User: The target is a RibD C-terminal domain protein from an uncultured bacterium. Its site spans helices and loops, with a mix of basic, polar and hydrophobic side chains.

Target sequence: MKTFIIAALTADGYIGQDASHLATRWTSHADKVFFSQKTKEAGAAIFGRTTFETFNRALPGRRTIVYTSRPESVTVEGVETIGGSPQEVIEKLEAESVERLAICGGAHVYAEFLQADLVDEIFINIHPVVFGAGVPLFREPVQRTLELLEAKQIGDGTVMLHYAVKKD

Starting minibinder, 80 residues: SMKEKLAKLHAMADRLIAEIRRNNFTDEQLEELFERFIREVREKYPELPEESIFFAVAGDLNLEQLIIFVRVLDESFAEQ

In silico complex, binder last:
């Protein structure tokens, strides 16, 4: 199974101004289209509970999975829950023949999977916006070396960066 | 509650998608339909964020429809 992080960043490296700052208010058309296509191509997308609650709906064309220790708190039809460590999540999904998993945030979920060395690729869409302060991409310290696979403008002043995560 | 407003948004989105599937709309007609939908949602539920509207509709659209929808959605919120 292949895993990837998908994230929108400001030019100065933030995913939002604060915990309540809505990503769609500052993200580009190109980013929104890219997100929808990449997660459909993956077939499975995992979200933290807080992120999921902003839309609270199964996303058609892909498995919509909420990463939570409280599965009873998610009652939306067509939405799955999964708990445990990132390693246990990966093992369960592999047993279900999942081939690709999009890790859709937020910052805590990004950090957990990367800290566990369970992220194969990272897609970052850099936007022509600066905040000067805000929510970092990763809430916890991580250090990984990346290999650039592709960098291209995808429209609206947005640059897509595609990295492989180098394993130790 | 926010959950109740999201449920009503989803019901509105389901009707929009059903209408799109029943018809062979041109791109211009789709743009007008999306504009009306977004305007109605924003007037009825002004506290719902753009993310909620995006996720209610986007997954049911093909690529060409999605591009139109996202453009209309972003333009609507940029005018605030």
């Amino acid at each position: 199974m292949k895993t990837f992080i998908i994230a929108a960043l400001t030019a100065d490296g933030y995913i939002g101004q604060d915990a309540s700052h809505l990503a769609t208010r500052w993200t580009s058309h190109a980013d929104k289209v890219f997100f929808s296509q990449k997660t459909k191509e993956a077939g499975a997308a995992i979200f933290g509970r807080t992120t999921f609650e902003t839309f609270n709906r199964a996303l058609p064309g892909r498995r919509t999975i909420v990463y939570t220790s409280r599965p009873e708190s998610v009652t939306v039809e067509g939405v799955e829950t999964i708990g445990g460590s990132p390693q246990e999540v990966i093992e369960k999904l592999e047993a279900e023949s999942v081939e690709r998993l999009a890790i859709c945030g937020g910052a805590h979920v990004y950090a957990e999977f990367l800290q566990a060395d369970l992220v194969d690729e990272i897609f970052i869409n850099i936007h022509p916006v600066v905040f000067g302060a805000g929510v970092p991409l990763f809430r916890e310290p991580v250090q990984r070396t990346l290999e650039l696979l592709e960098a291209k403008q995808i429209g609206d002043g947005t640059v897509m960066l595609h990295y492989a995560v180098k394993k130790d | 509650s926010m959950k109740e407003k999201l449920a009503k948004l989803h019901a509105m989105a389901d009707r929009l998608i059903a209408e799109i599937r029943r018809n062979n709309f041109t791109d211009e007609q789709l743009e007008e339909l999306f504009e009306r939908f977004i305007r109605e949602v924003r007037e009825k539920y002004p506290e719902l964020p753009e993310e909620s509207i995006f996720f209610a509709v986007a997954g049911d659209l093909n690529l060409e429809q999605l591009i139109i929808f996202v453009r209309v959605l972003d333009e609507s919120f940029a005018e605030q």

How are swaps in the binder judged?

Model: Structures and binding outcomes alike are computed by a model, not measured. Each round is compared with the parent sequence, the best design so far.

User: What does Phe54Tyr do in helix 3?

Model: The starting design has no reliable pose, so Phe54's contacts are unknown. The modelled interface improves, and the swap is kept. Tyr54 rests against target Lys32 and hydrogen-bonds to its backbone, suggesting that the added hydroxyl helps anchor the binder.

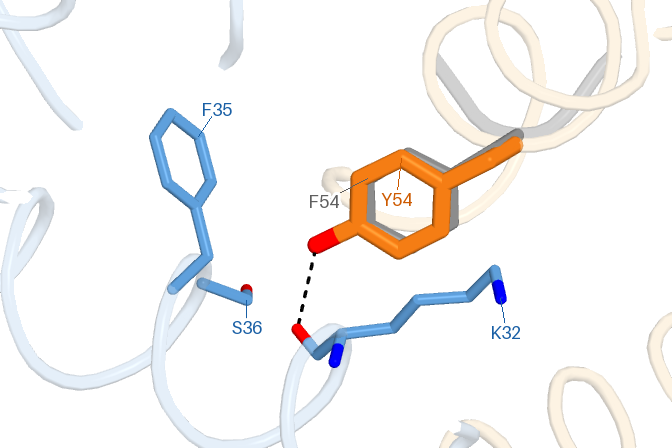
Phe54Tyr beside target Lys32, Phe35 and Ser36, with the old side chain gray, the new one orange and target residues blue. Throughout, dashed lines are the polar contacts of just the one model drawn; a bond that most other predictions lack is treated as absent in the text.

User: And Asp60Gly, in the same helix?

Model: Asp60 forms a salt bridge with target Arg57 and lies against target Pro60. Predicted affinity falls, so Asp60 stays. The variant cannot be placed confidently, perhaps because glycine removes the charge pair and loosens the helix.

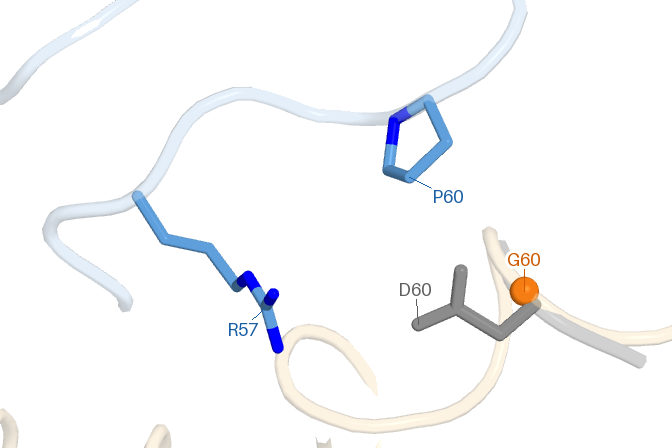
Asp60Gly with target Arg57 and Pro60.

User: What about Pro46Trp?

Model: Pro46 sits in a loop, without lasting target contact. The swap ranks worse and is dropped. No dependable pose emerges, so contacts offer no explanation, though proline may help shape the loop.

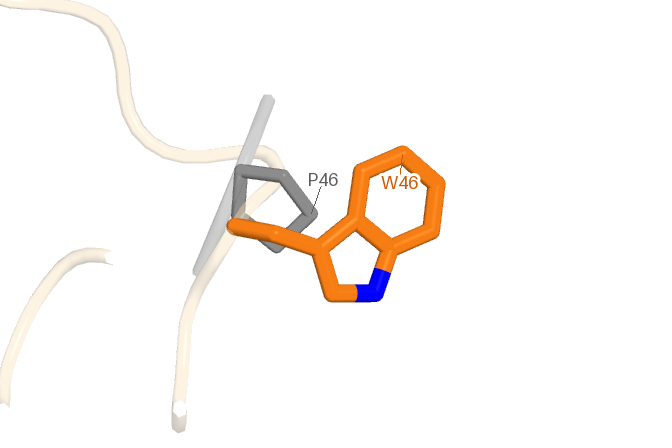
Pro46Trp, with no target residue near enough to draw.

User: How does His10Asn fare in helix 1?

Model: His10 hydrogen-bonds to the backbone of target Phe55 and leans on target Arg57. The swap is computed to be favorable and joins the parent sequence. Asn10 keeps the Arg57 contact but lacks the hydrogen bond, so the contacts do not explain the gain.

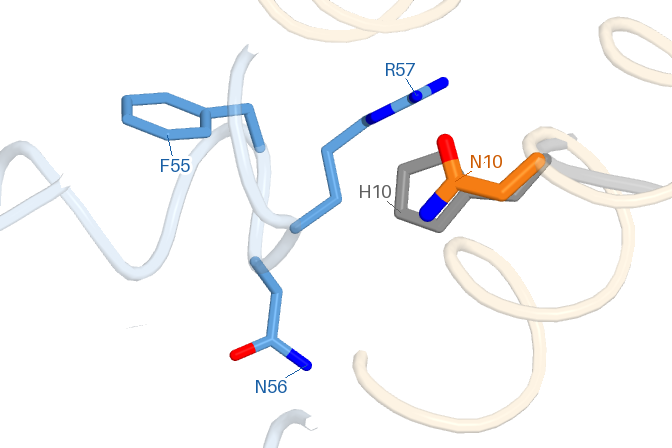
His10Asn with target Phe55, Asn56 and Arg57.

User: What happens with Glu50Asp + Glu51Ala + Tyr54Gln + Leu61Pro?

Model: In helix 3, Glu50 forms a salt bridge with target Lys32, Tyr54 holds that same lysine, and Glu51 grazes target Leu22 and Thr24. Loop residue Leu61 brushes target Lys40. The modelled interface deteriorates sharply, and the set is discarded. The pose becomes uncertain; losing Tyr54 may contribute, but no swap is isolated.

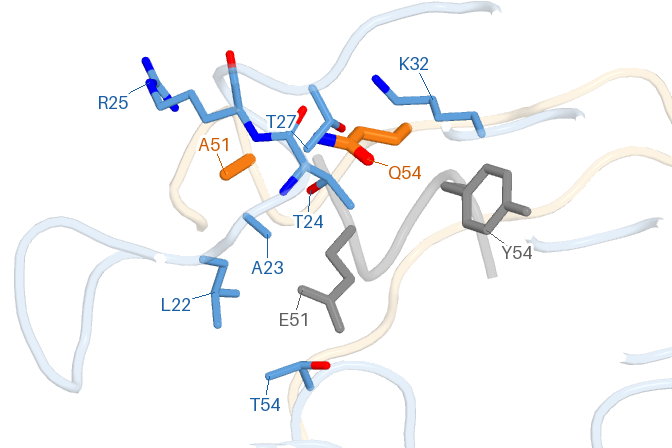
Tyr54Gln and Glu51Ala laid onto the earlier pose, with target residues including Leu22, Thr24 and Lys32.

User: And Leu66Phe, in helix 4?

Model: Leu66 sits against target Val33. The variant ranks far worse, so leucine remains. Phe66 touches target Val33 and Ser36, and binder Asp14 gains a salt bridge with target Arg57. These added contacts do not account for the loss; the ring may simply fit poorly.

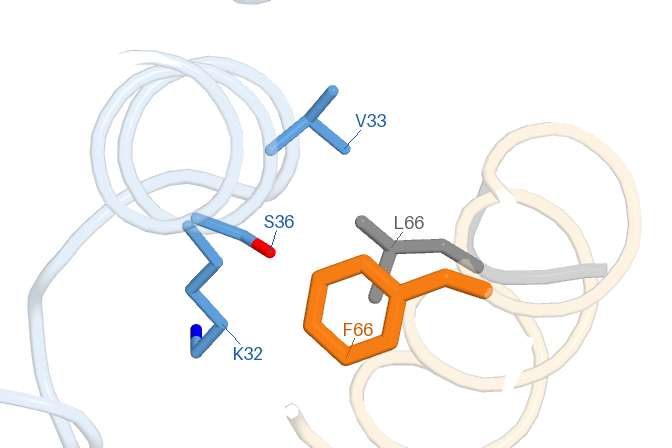
Leu66Phe with target Lys32, Val33 and Ser36.

User: What about Leu66Val?

Model: This replaces the same leucine against target Val33. Predicted affinity falls steeply, and the parent sequence stands. The variant has no reliable placement. Since both larger and smaller side chains lose, leucine's particular shape probably matters.

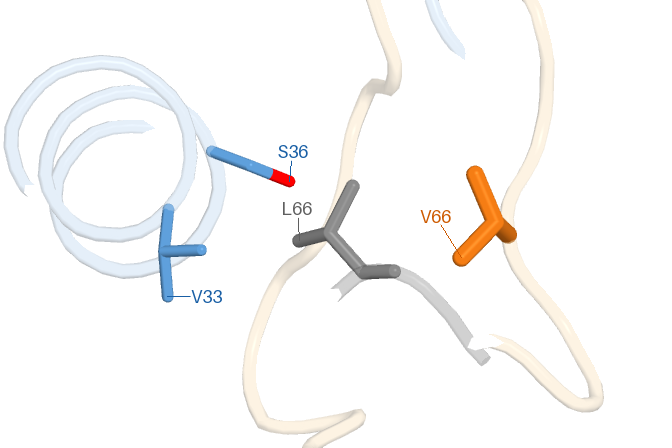
Leu66Val laid onto the earlier pose, with target Val33 and Ser36.

User: What does Glu50Gln do?

Model: Glu50 pairs with the charge of target Lys32. The variant outperforms in silico and becomes the parent sequence. Gln50 only skims target Arg25 and Lys32, while binder Asp60 picks up packing against target Pro60. The salt bridge seems dispensable, possibly because a neutral amide costs less to withdraw from water.

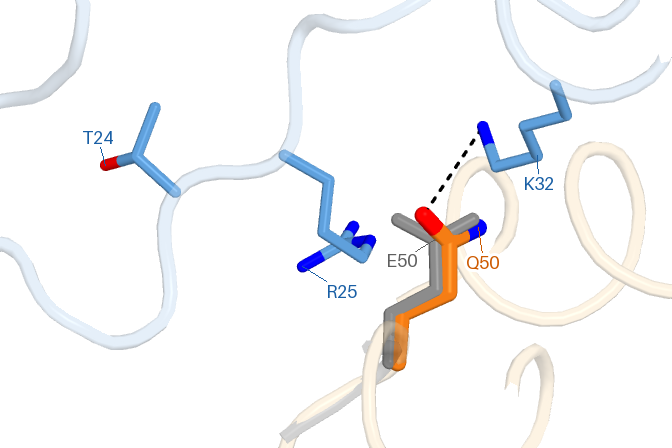
Glu50Gln with target Thr24, Arg25 and Lys32.

User: How about Tyr54Pro + Asp60Gly + Leu63Glu + Arg71Lys?

Model: Tyr54 engages target Lys32, and Asp60 target Arg57 and Pro60. In helix 4, Leu63 meets target Gln37 and Arg71 grazes target His29. The combination is computed to be strongly unfavorable and is dropped. Its pose is unresolved. Proline could disrupt helix 3, although the other swaps may share the blame.

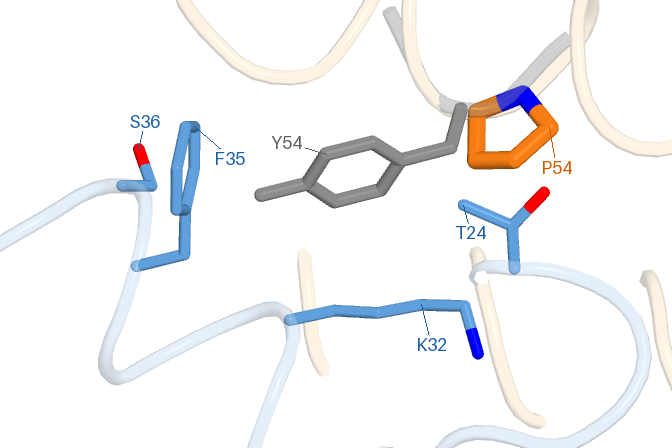
Tyr54Pro with target Thr24, Lys32, Phe35 and Ser36.

User: And Gly59Tyr + Leu66Ile + Arg71Thr + Phe77Trp?

Model: The backbone of Gly59, in helix 3, hydrogen-bonds to target Lys40. In helix 4, Leu66 contacts target Val33, while Arg71 and Phe77 lightly touch target His29 and Arg25, respectively. This round ranks far worse, and nothing is kept. No trustworthy pose results. Crowding at position 59 or altered shape at 66 is plausible, but neither is tested alone.

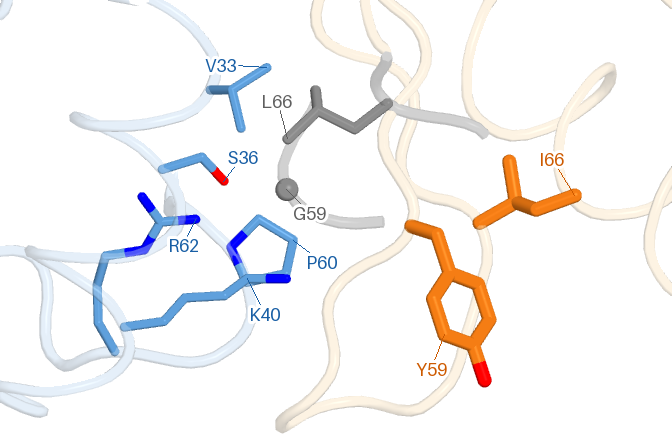
Gly59Tyr and Leu66Ile laid onto the earlier pose, with target Val33, Ser36, Lys40, Pro60 and Arg62.

User: What comes of Gln50Leu + Phe55His + Asp60Gly + Ile67Glu?

Model: Binder Phe55, in helix 3, nestles against target Phe35, Phe55 and Leu59. Gln50 skims target Arg25 and Lys32, Asp60 meets target Arg57 and Pro60, and Ile67 in helix 4 brushes target Val33. The variant underperforms badly in silico and is set aside. It adopts a different pose, with Leu50 against target His29, Glu67 salt-bridged to target Arg62, and neither His55 nor Gly60 in steady contact. Lost hydrophobic packing is one possible cause.

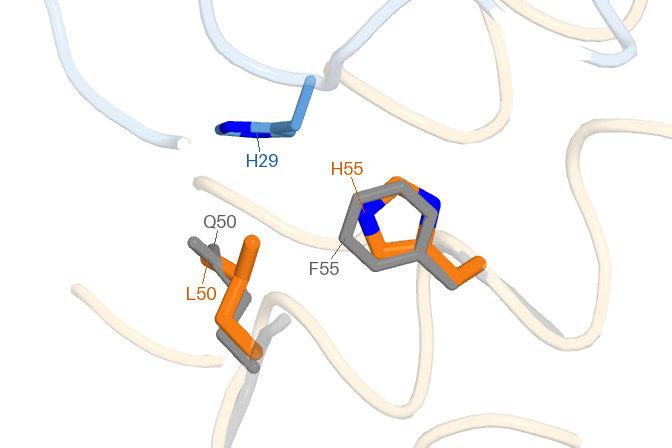
Phe55His and Gln50Leu with target His29, the old binder laid onto the new pose.

User: What about Arg15Glu + Asp27Pro + Asp60Gly + Gln65Glu?

Model: Arg15, Asp27 and Gln65, in helices 1, 2 and 4, make no persistent target contact; Asp60 still engages target Arg57 and Pro60. Predicted affinity rises, and all four swaps are carried forward. Gly60 just grazes Pro60, the other three still lack steady contacts, and binder Asn10 gains a hydrogen bond to the backbone of target Phe55. Extra negative charge may suit this basic site, but no single swap earns the credit. Asp60Gly alone ranks worse in an earlier parent sequence, so its cost may be offset or depend on context.

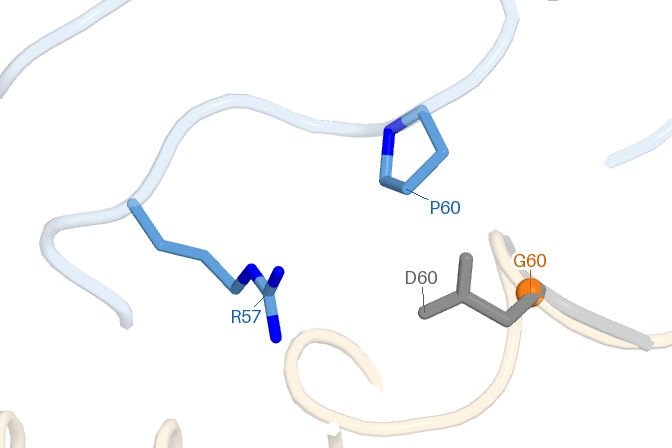
Asp60Gly beside target Arg57 and Pro60.

User: What does Arg36Asp do in helix 2?

Model: Arg36 has no stable partner on the target. Predicted affinity is essentially unchanged, and the parent sequence stays. Asp36 also finds no partner, which may explain the indifference, although binder Phe77 loses its backbone hydrogen bond to target Arg25.

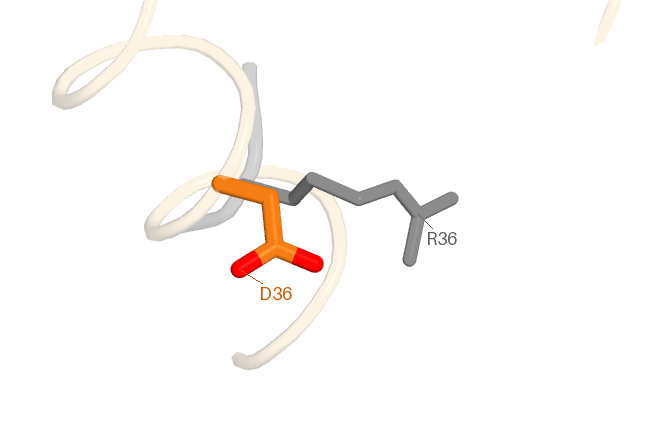
Arg36Asp, with no target residue within drawing range.

User: And Asn62Asp?

Model: Asn62 lies in a loop, without sustained target contact. The modelled interface deteriorates greatly, so Asn62 is retained. Asp62 makes no steady contact either, but the pose shifts. Binder Leu6 leaves target Asn56, and Asn10 and Phe77 lose their hydrogen bonds to target Phe55 and Arg25. This loop may help position the helices.

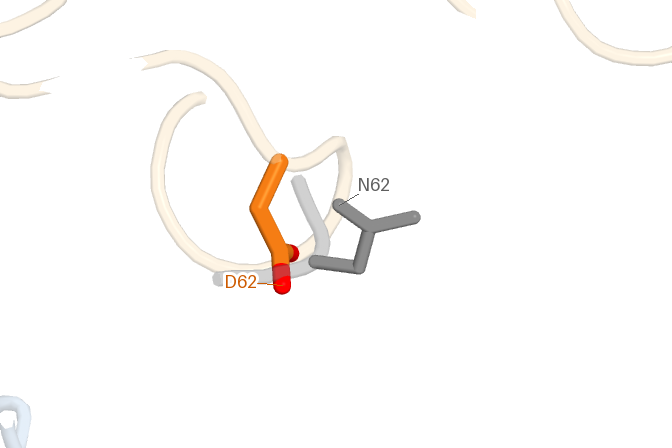
Asn62Asp, the old binder laid onto the new pose, with no target residue close enough to show.

User: How does Phe55Gln fare?

Model: Binder Phe55 occupies the patch formed by target Phe35, Phe55 and Leu59. The swap is computed to be highly unfavorable and is rejected. The binder has no convincing pose, probably because a polar amide cannot replace an aromatic ring on this hydrophobic surface.

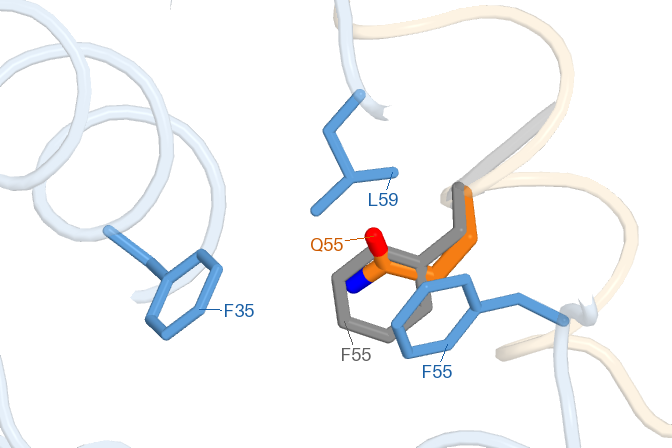
Phe55Gln laid onto the earlier pose, with target Phe35, Phe55 and Leu59.

User: What about Glu51His?

Model: Glu51 now rests against target Thr24 and Thr54, with its backbone hydrogen-bonded to Thr24. The variant ranks far worse, so glutamate stays. Its placement is uncertain; the ring may fit poorly between the threonines, or the lost negative charge may matter.

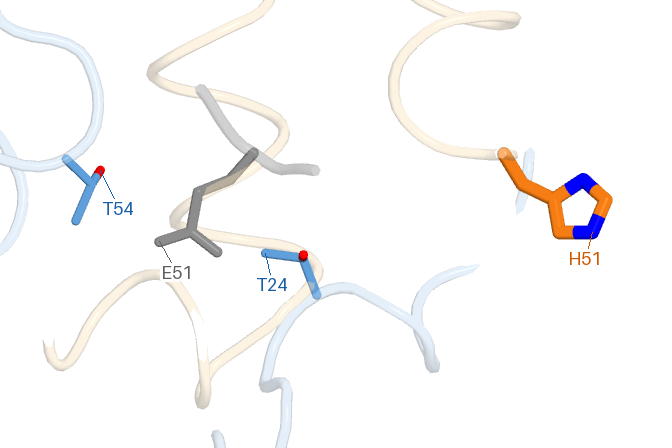
Glu51His laid onto the earlier pose, with target Thr24 and Thr54.

User: Which design ranks best overall, and what does this target want?

Model: The best carries His10Asn + Arg15Glu + Asp27Pro + Glu50Gln + Phe54Tyr + Asp60Gly + Gln65Glu. It ranks far better than the start, and its predicted interface is confident.

Final sequence: SMKEKLAKLNAMADELIAEIRRNNFTPEQLEELFERFIREVREKYPELPQESIYFAVAGGLNLEELIIFVRVLDESFAEQ

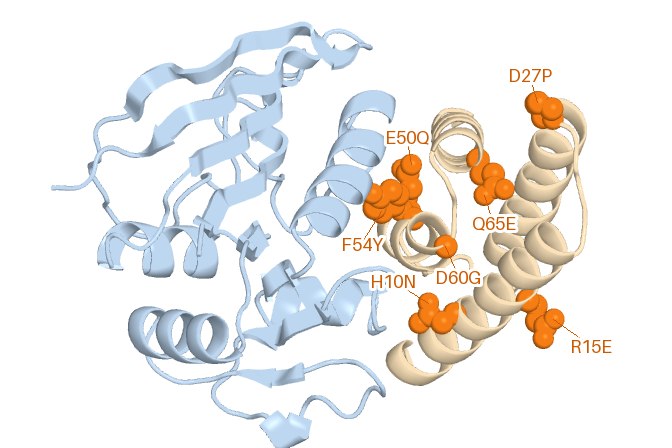
The whole final complex, with the target pale blue, the binder pale orange and side chains that differ from the start as orange spheres.

The predictions favor two aromatics in binder helix 3: Phe55 against target Phe35, Phe55 and Leu59, and Tyr54, which hydrogen-bonds to the target backbone at Lys32 and Ser36. They prefer glutamate to histidine at binder position 51, neutral glutamine to glutamate at 50, asparagine to histidine at 10, and leucine at 66 against target Val33.

Around this core, binder Asp14 and Asp74 form modelled salt bridges with target Arg57 and Lys32, and the backbones of binder Ala56, Gly59 and Phe77 hydrogen-bond to target Arg57, Lys40 and Arg25, respectively. None of these positions is tested alone.

The predictions argue against a polar residue at binder position 55, phenylalanine or valine at 66, and the loop swaps Pro46Trp and Asn62Asp, even though neither loop position steadily touches the target.